The target was chorismate mutase from Streptomycetaceae.

Target sequence: MTTTTTVTTTATTPTTAATTTAAADRGARPDPGVDAAGPEERIAGDRDRIDDLDRRIIELIRERVEVSARIQRTRIEAGGRRVNLSREMEVLTHYRERLGRPGTSLAMTLLELCRGRV

Starting minibinder: PPPLTPEQKIRRFERDVRDLEEEAEEAFPVFLRIAREAFGDDPRGFARAMRFHLDAFEMALEDIIALALR

Predicted structure:
């Protein structure tokens, strides 16, 4: 249909969707309690949430690396192998089932990180 | 416990290699299916997946060899 947008701005209406430019006199100054957040503010808020999620994801990956290293040491001390092929297939399948095809790529990278040398 | 004799070390090595070969034979068809689902129209991604699997096998064999040399 059309563009607009607007509004904006601040955060408002139709509508809305548009900009608040010259029409900003009346319609562009909403009360804080009513549709105050415009698209740019909502995106900025969602980006802050993404930054927090990424920090937490990285922390979990580091923990997984540490746990994997302990498992590897335990298995080597018991005369076993650092890598269990069947276990790696289970992890790949689990990530694919939960996250789709990109989940397979993600799990491969995680397993490479957790193996250490490779 | 007393140290293993050379013959016992070789028997342990043979058992460990056989166990790894059996595990790899079971895992490879599963891995191929996973790799085709993820990279079936991406030859570079498929090749990377094959190297990923080969690297896991190599690490397992390295550990068996290291134990055999002790």
């Amino acid at each position: 249909m059309t563009t607009t947008t607007t509004v904006t701005t601040t955060a408002t209406t139709p509508t809305t969707a548009a900009t608040t430019t010259a029409a900003a006199d009346r319609g562009a100054r909403p009360d804080p309690g009513v549709d105050a957040a415009g698209p740019e503010e909502r995106i900025a808020g969602d980006r802050d949430r993404i930054d927090d999620l990424d920090r937490r994801i990285i922390e979990l990956i580091r923990e997984r690396v540490e746990v994997s290293a302990r498992i590897q040491r335990t298995r080597i001390e018991a005369g076993g192998r650092r890598v269990n092929l069947s276990r790696e297939m289970e992890v790949l399948t689990h990530y694919r089932e939960r996250l789709g095809r990109p989940g397979t790529s993600l799990a491969m990278t995680l397993l490479e990180l957790c193996r250490g040398r490779v | 416990p007393p140290p293993l004799t050379p013959e016992q070390k070789i028997r342990r090595f043979e058992r460990d290699v056989r166990d790894l070969e059996e595990e790899a034979e079971e895992a490879f068809p599963v891995f191929l299916r996973i790799a085709r689902e993820a990279f079936g129209d991406d030859p570079r991604g498929f090749a990377r997946a094959m190297r990923f699997h080969l690297d896991a096998f190599e690490m397992a064999l390295e550990d068996i060899i290291a134990l055999a040399l002790r």

All the structures and binding outcomes here were predicted by computation, and none was measured.

The first candidate carried E37V, in the binder's first helix, and it ranked about the same as the starting design. Glu37 had formed a salt bridge with the target's Arg96. Valine gave that up but kept the hydrogen bond from its backbone to the target's Arg101, which suggested that this particular charge pair contributed little. The starting design remained the parent sequence, the one on which new mutations were made.

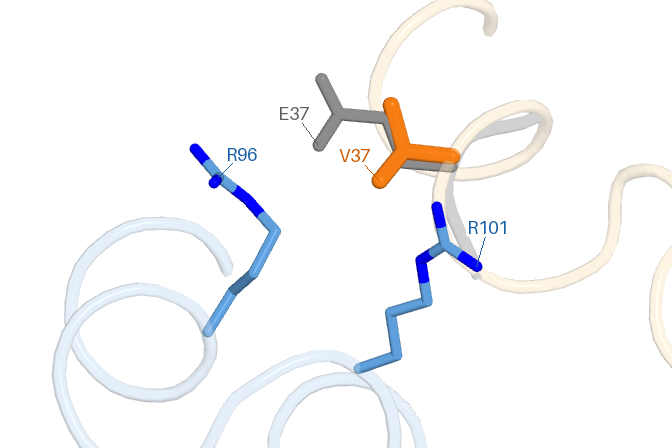
E37V, with the old side chain in gray, the new one in orange, and the target's Arg96 and Arg101 in blue. Only one of the repeated predictions is pictured each time, with dashes for its possible hydrogen bonds; the text counts only contacts that most of the models share.

In the second helix, F52Y was predicted to destabilize the complex. Phe52 had rested against the target's Met108, Leu111, Glu112 and Arg115, with its backbone hydrogen-bonded to that arginine. The tyrosine could not be placed reliably, so its contacts were unknown. An extra hydroxyl may have been hard to accommodate in such a closely packed spot, but that was only a guess.

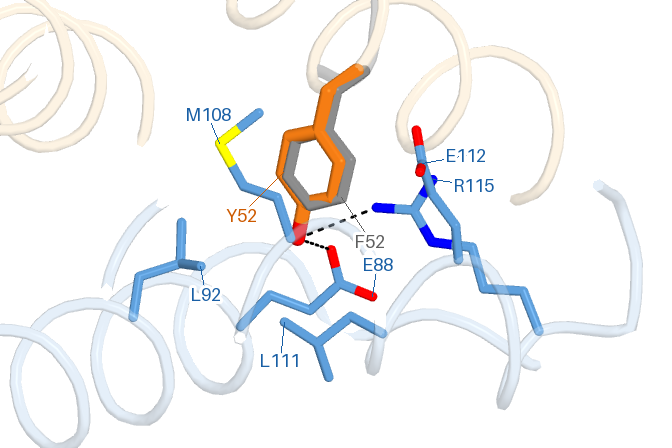
F52Y among the target's Glu88, Leu92, Met108, Leu111, Glu112 and Arg115.

Next came a pair in the first helix, A27N/A38D, which ranked far better than the parent sequence. Ala27 had only grazed the target's Leu85 and Met89, whereas asparagine lay against the target's Ser86 and hydrogen-bonded to it. Ala38 had simply touched the target's Thr104. Aspartate hydrogen-bonded to that threonine and settled against the target's Arg96 and Arg101, making a salt bridge with the former and a hydrogen bond from its backbone to the latter.

Nearby, the binder's Ile34 gained contact with Arg96 and its Phe39 with Thr104, although its Glu23 lost a hydrogen bond to the backbone of Ser86. Both mutations put polar groups beside polar partners that a methyl group could not satisfy, a plausible source of the gain. Because they arrived together, neither could claim the credit alone. The pair was carried forward in the new parent sequence.

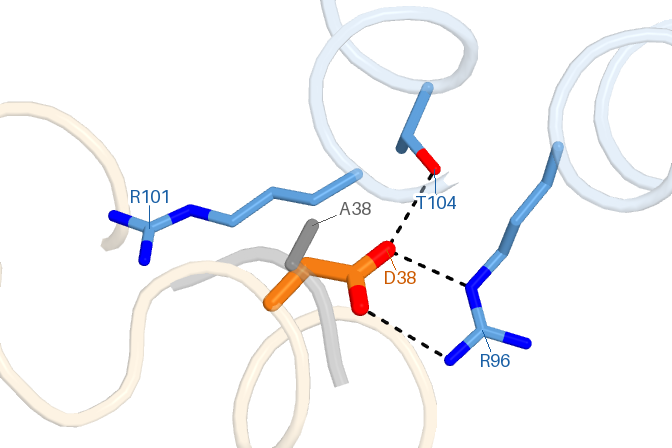
A38D beside the target's Arg96, Arg101 and Thr104.

On that background, E62W/I64F ranked worse. The binder's Glu62 had made salt bridges with the target's Arg82 and Arg117, and tryptophan found no lasting contact in their place. Phenylalanine at 64 kept isoleucine's contact with the target's Arg81 and added Gly80. The binder's Glu23 recovered its hydrogen bond, but its Glu58 and Met59 both let go of Arg117. Losing charge pairs on this arginine-rich surface seemed a likely cost, though the two mutations were not separated.

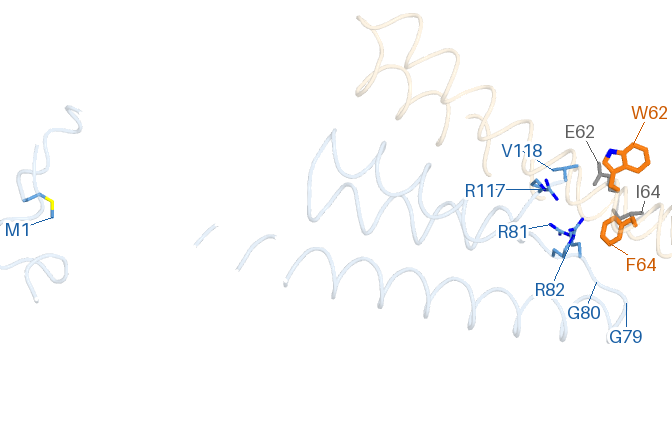
E62W/I64F with target residues including Gly80, Arg81, Arg82 and Arg117.

M59D placed an acid near the same arginines, and the prediction was a less stable complex. Met59 had lain against the target's Val83, Arg115 and Arg117, while the shorter aspartate only brushed Arg82, Val83 and Arg115. The binder's Glu58 and Glu62 both lost their salt bridges to Arg117, although its Arg48 gained a hydrogen bond to the backbone of the target's Ser105. Positive neighbors were apparently not reason enough to install a negative charge where a long, flexible side chain had been packing.

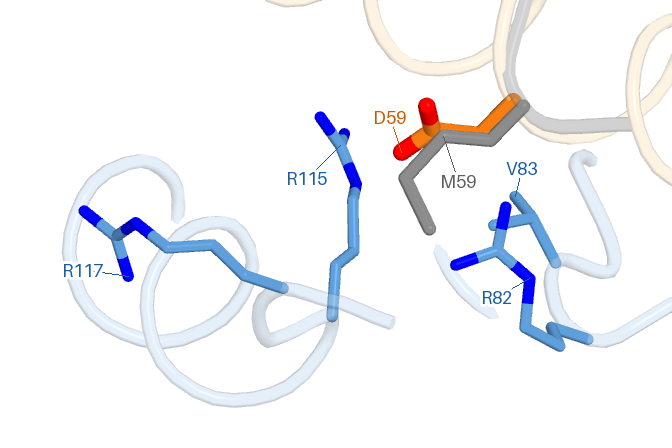
M59D and the target's Arg82, Val83, Arg115 and Arg117.

The candidate A56L/M59Y enlarged two side chains in the second helix and ranked worse than the parent sequence. Ala56 had scarcely reached the target's Val83, Leu85, Glu88 and Arg115, and leucine pressed against them all. Tyrosine kept methionine's contacts with Val83 and Arg115, exchanged the target's Arg117 for Arg82, and hydrogen-bonded to the target's Gln72, Arg82 and the backbone of Arg115.

Elsewhere, however, the binder's Val30 came away from the target's Met89, and its Phe52 lost both its packing and its backbone hydrogen bond with Arg115. The new contacts may have come at the expense of the existing fit.

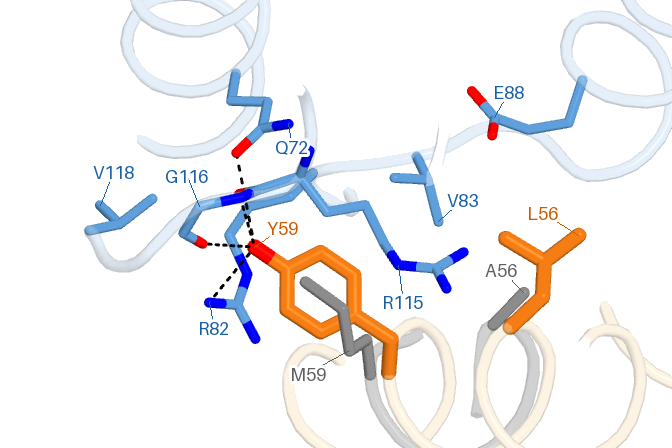
A56L/M59Y with target residues including Gln72, Arg82, Val83, Glu88 and Arg115.

Taken alone, A56L was predicted to destabilize the complex. Leucine again turned alanine's faint contacts with the target's Val83, Leu85, Glu88 and Arg115 into close ones. The binder's Glu23 gained a hydrogen bond to the target's Asn84, and its Met59 reached the target's Arg82, but its Val30 once more parted from Met89. What looked like spare room beside the alanine was perhaps too small to take leucine without shifting the partners.

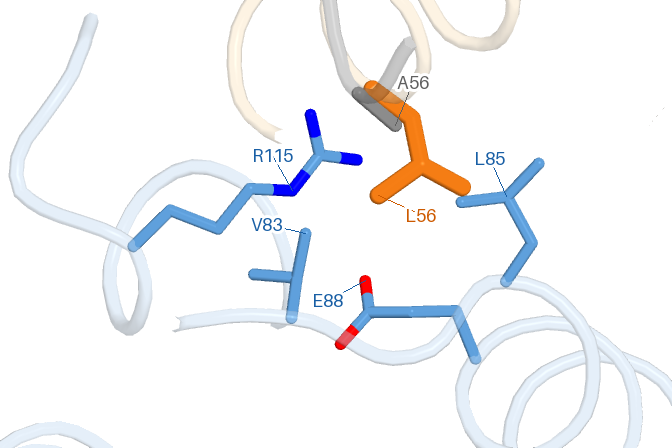
A56L facing the target's Val83, Leu85, Glu88 and Arg115.

Back in the first helix, D38E lengthened a side chain by one methylene group, and the candidate ranked far worse. Glutamate preserved the salt bridge with the target's Arg96 and the contacts with Arg101. It lost aspartate's hydrogen bond to the target's Thr104 and its close packing on Arg96. The binder's Val30 also left the target's Met89, while its Glu23 regained the bond to the target's Ser86 backbone. Since the charge was unchanged, the likely lesson was geometric: aspartate seemed to have just the length to serve the arginine and the threonine together.

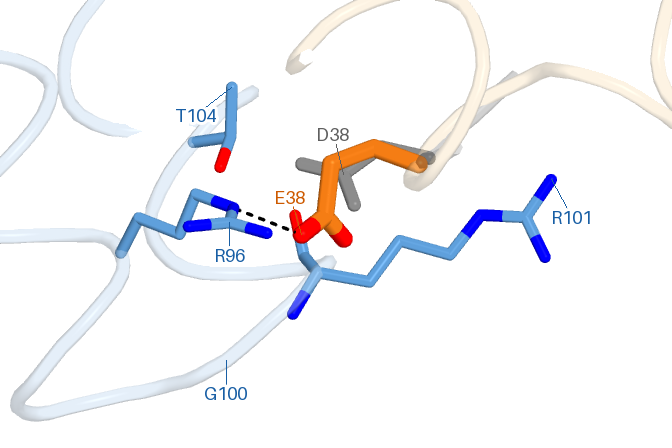
D38E near the target's Arg96, Gly100, Arg101 and Thr104.

With L20R, the complex was predicted to be strongly destabilized. Leu20 had leaned on the target's Arg81 and Leu85, and no dependable placement emerged for its replacement. A positive charge beside Arg81, in place of a nonpolar contact, could well have been unfavorable, but there were no new contacts with which to check that idea.

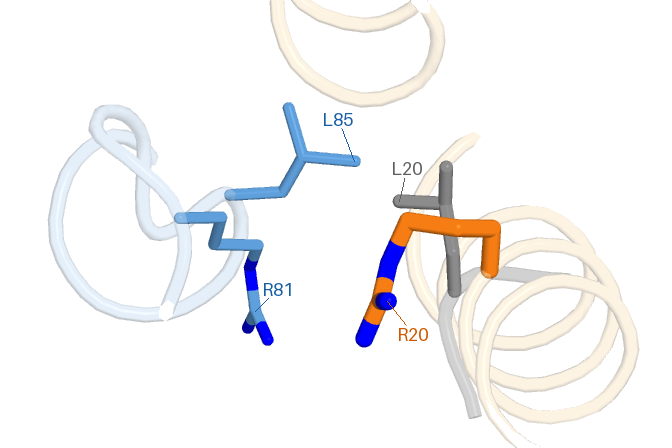
L20R alongside the target's Arg81 and Leu85.

A56M brought a flexible, unbranched side chain to position 56 and ranked worse. Methionine made full contact with the target's Val83, Leu85, Glu88 and Arg115, which alanine had only skimmed, and nothing was lost elsewhere. The contacts alone did not explain the result. Together with leucine, though, it pointed toward bulk itself as the difficulty.

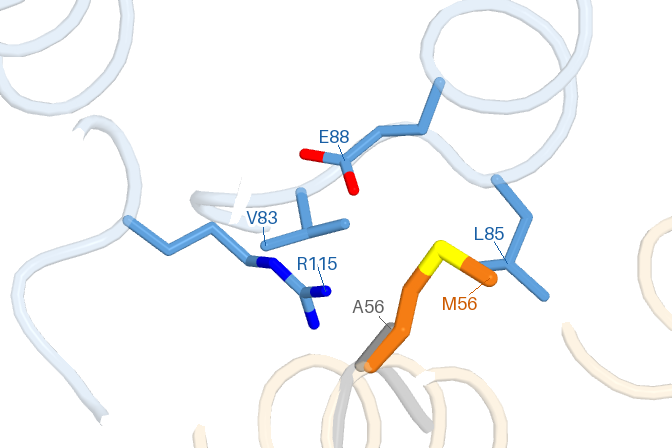
A56M amid the target's Val83, Leu85, Glu88 and Arg115.

The double mutation F31S/F52M replaced an aromatic ring on each helix, and it ranked far worse than the parent sequence. Phe31 had covered the target's Met89, Leu92 and Met108, whereas serine hardly reached even Met89. Methionine at 52 held on to the target's Leu92 and Met108 and kept the backbone hydrogen bond to Arg115, but it lost the ring's packing against Leu111, Glu112 and Arg115. The binder's Ala49 also came off Met108. The two rings probably buried this largely hydrophobic patch together, although the penalty could not be divided between them.

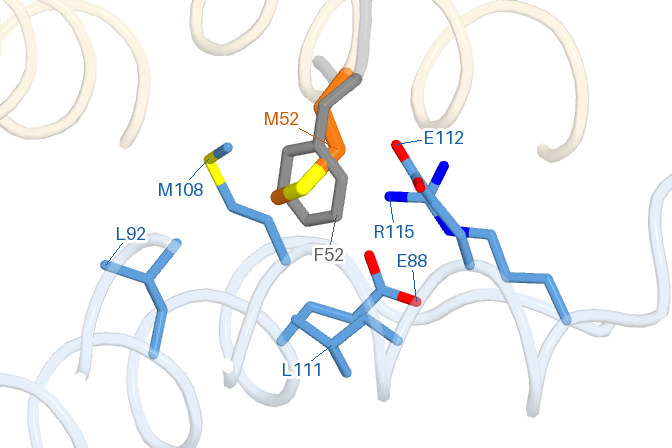
F52M with the target's Glu88, Leu92, Met108, Leu111, Glu112 and Arg115.

M59Y, this time by itself, was predicted to destabilize the complex. Tyrosine retained contact with the target's Val83 and Arg115 but not Arg117, and the hydrogen bonds it had made in the double mutant were absent. The binder's Glu58 lost its salt bridge to Arg117, and its Val30 lost touch with the target's Met89. Every replacement at 59 had given up the packing against Arg117, which suggested that methionine's pliable chain was particularly suited to lying among these arginines.

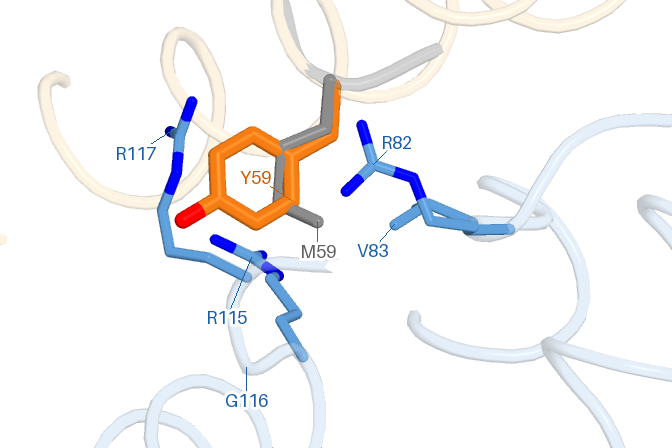
M59Y next to the target's Arg82, Val83, Arg115, Gly116 and Arg117.

Then came A56I, with a beta-branched side chain, and it ranked worse. Where alanine had made only glancing contact, isoleucine sat against the target's Leu85, Glu88 and Arg115. As with leucine, the binder's Glu23 gained a hydrogen bond to the target's Asn84, and its Met59 reached the target's Arg82. Three differently shaped hydrophobic residues had now added contacts and still fallen behind alanine, so the simplest inference was that this position suited something small.

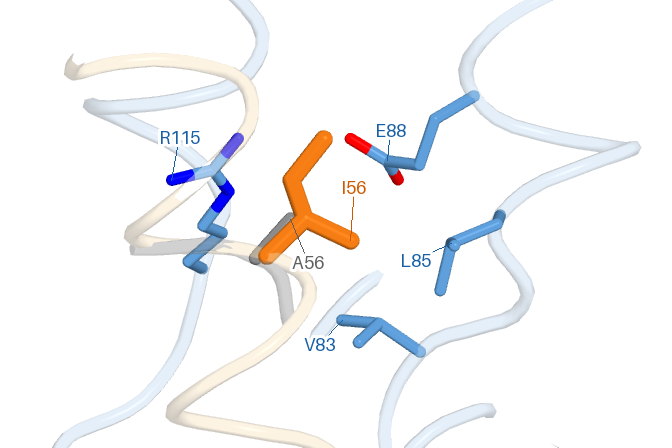
A56I opposite the target's Val83, Leu85, Glu88 and Arg115.

About a helical turn away, H53F was predicted to stabilize the complex. His53 had made no persistent contact with the target, and phenylalanine only just touched the target's Leu85. That was little to account for the gain. A more hydrophobic ring might have improved the packing between the binder's own helices, but the interface contacts could not establish this. H53F joined A27N/A38D in the parent sequence.

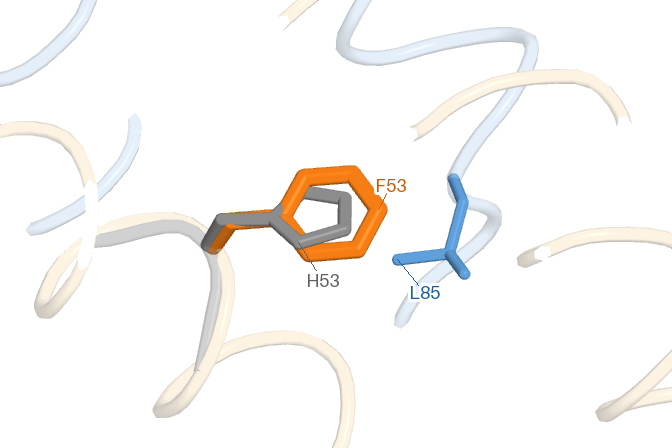
H53F and the target's Leu85.

The mutation E14L, early in the first helix, ranked better than that updated parent sequence. Neither glutamate nor leucine had a steady partner on the target. Farther along, the binder's Glu23 regained its hydrogen bond to the backbone of the target's Ser86, and its Phe52 lost contact with the target's Leu92. These shifts offered no clear explanation, and leucine may instead have acted through the binder's own fold. E14L was carried forward as well.

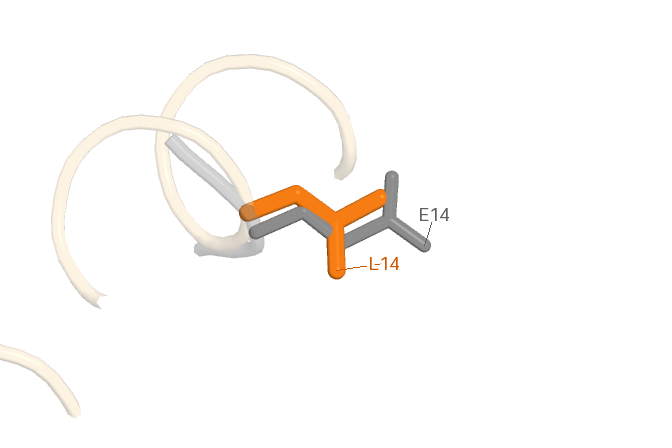
E14L on the binder, with no target residue near enough to be drawn.

The candidate F39A/L67F removed one ring and added another, and it ranked worse. Phe39 had rested on the target's Thr104 and Met108, while alanine managed only a light touch on Arg101. Phenylalanine at 67 met the target's Gly79, just as leucine had. The binder's Arg12 gained a hydrogen bond to the Gly79 backbone and its Phe52 returned to the target's Leu92. Against that, its Glu23 lost the bond to the target's Ser86, and its Asp38 no longer packed against the target's Arg96. Uncovering the edge of the hydrophobic patch was a plausible cause, though neither mutation was tried alone, and the parent sequence was kept.

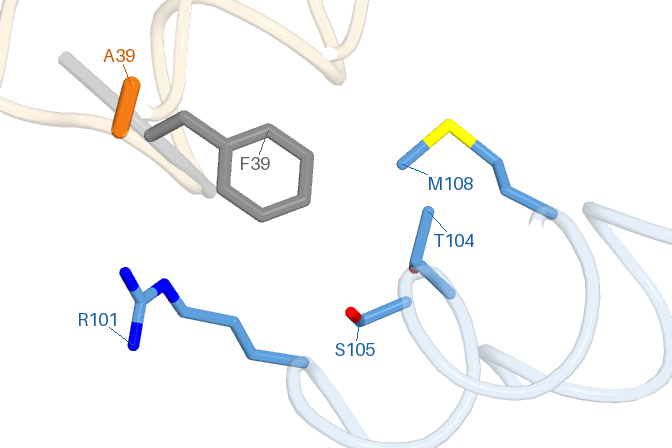
F39A beside the target's Arg101, Thr104, Ser105 and Met108.

The best design overall therefore carried E14L/A27N/A38D/H53F. It ranked far better than the starting design, and its interface was predicted with confidence.

Final sequence: PPPLTPEQKIRRFLRDVRDLEEEAEENFPVFLRIAREDFGDDPRGFARAMRFFLDAFEMALEDIIALALR

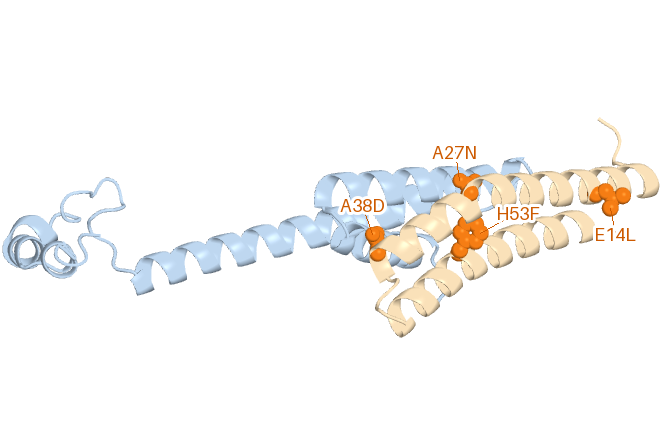
The whole final complex, with the target in pale blue, the binder in pale orange and the side chains that differ from the start as orange spheres.

So what did this target want from a binder? The predictions favored a hydrophobic center, with the binder's Phe31, Phe39 and Phe52, supported by Val30, Ile34 and Ala49, covering the target's Met89, Leu92, Met108 and Leu111. Beside that center they favored short polar side chains, introduced as a pair: the binder's Asn27 at the target's Ser86, and its Asp38 among the target's Arg96, Arg101 and Thr104.

Along the target's arginine-rich loops, the favored design used its own Glu23, Glu62 and Asp63 to pair with the target's Arg81, Arg82 and Arg117. It also kept nonpolar side chains against those loops, with leucine at binder position 20 and methionine at 59. Phenylalanine at 53 and leucine at 14 were preferred too, despite having little or no contact with the target.

The predictions argued against enlarging the binder's Ala56, lengthening its Asp38, and placing arginine at 20, tyrosine at 52, or aspartate or tyrosine at 59. They also disfavored the paired mutations that removed the central rings or the acid at 62. Added contacts alone did not ensure a better rank, and predicted binding seemed to depend more on whether a side chain's size and chemistry matched its place.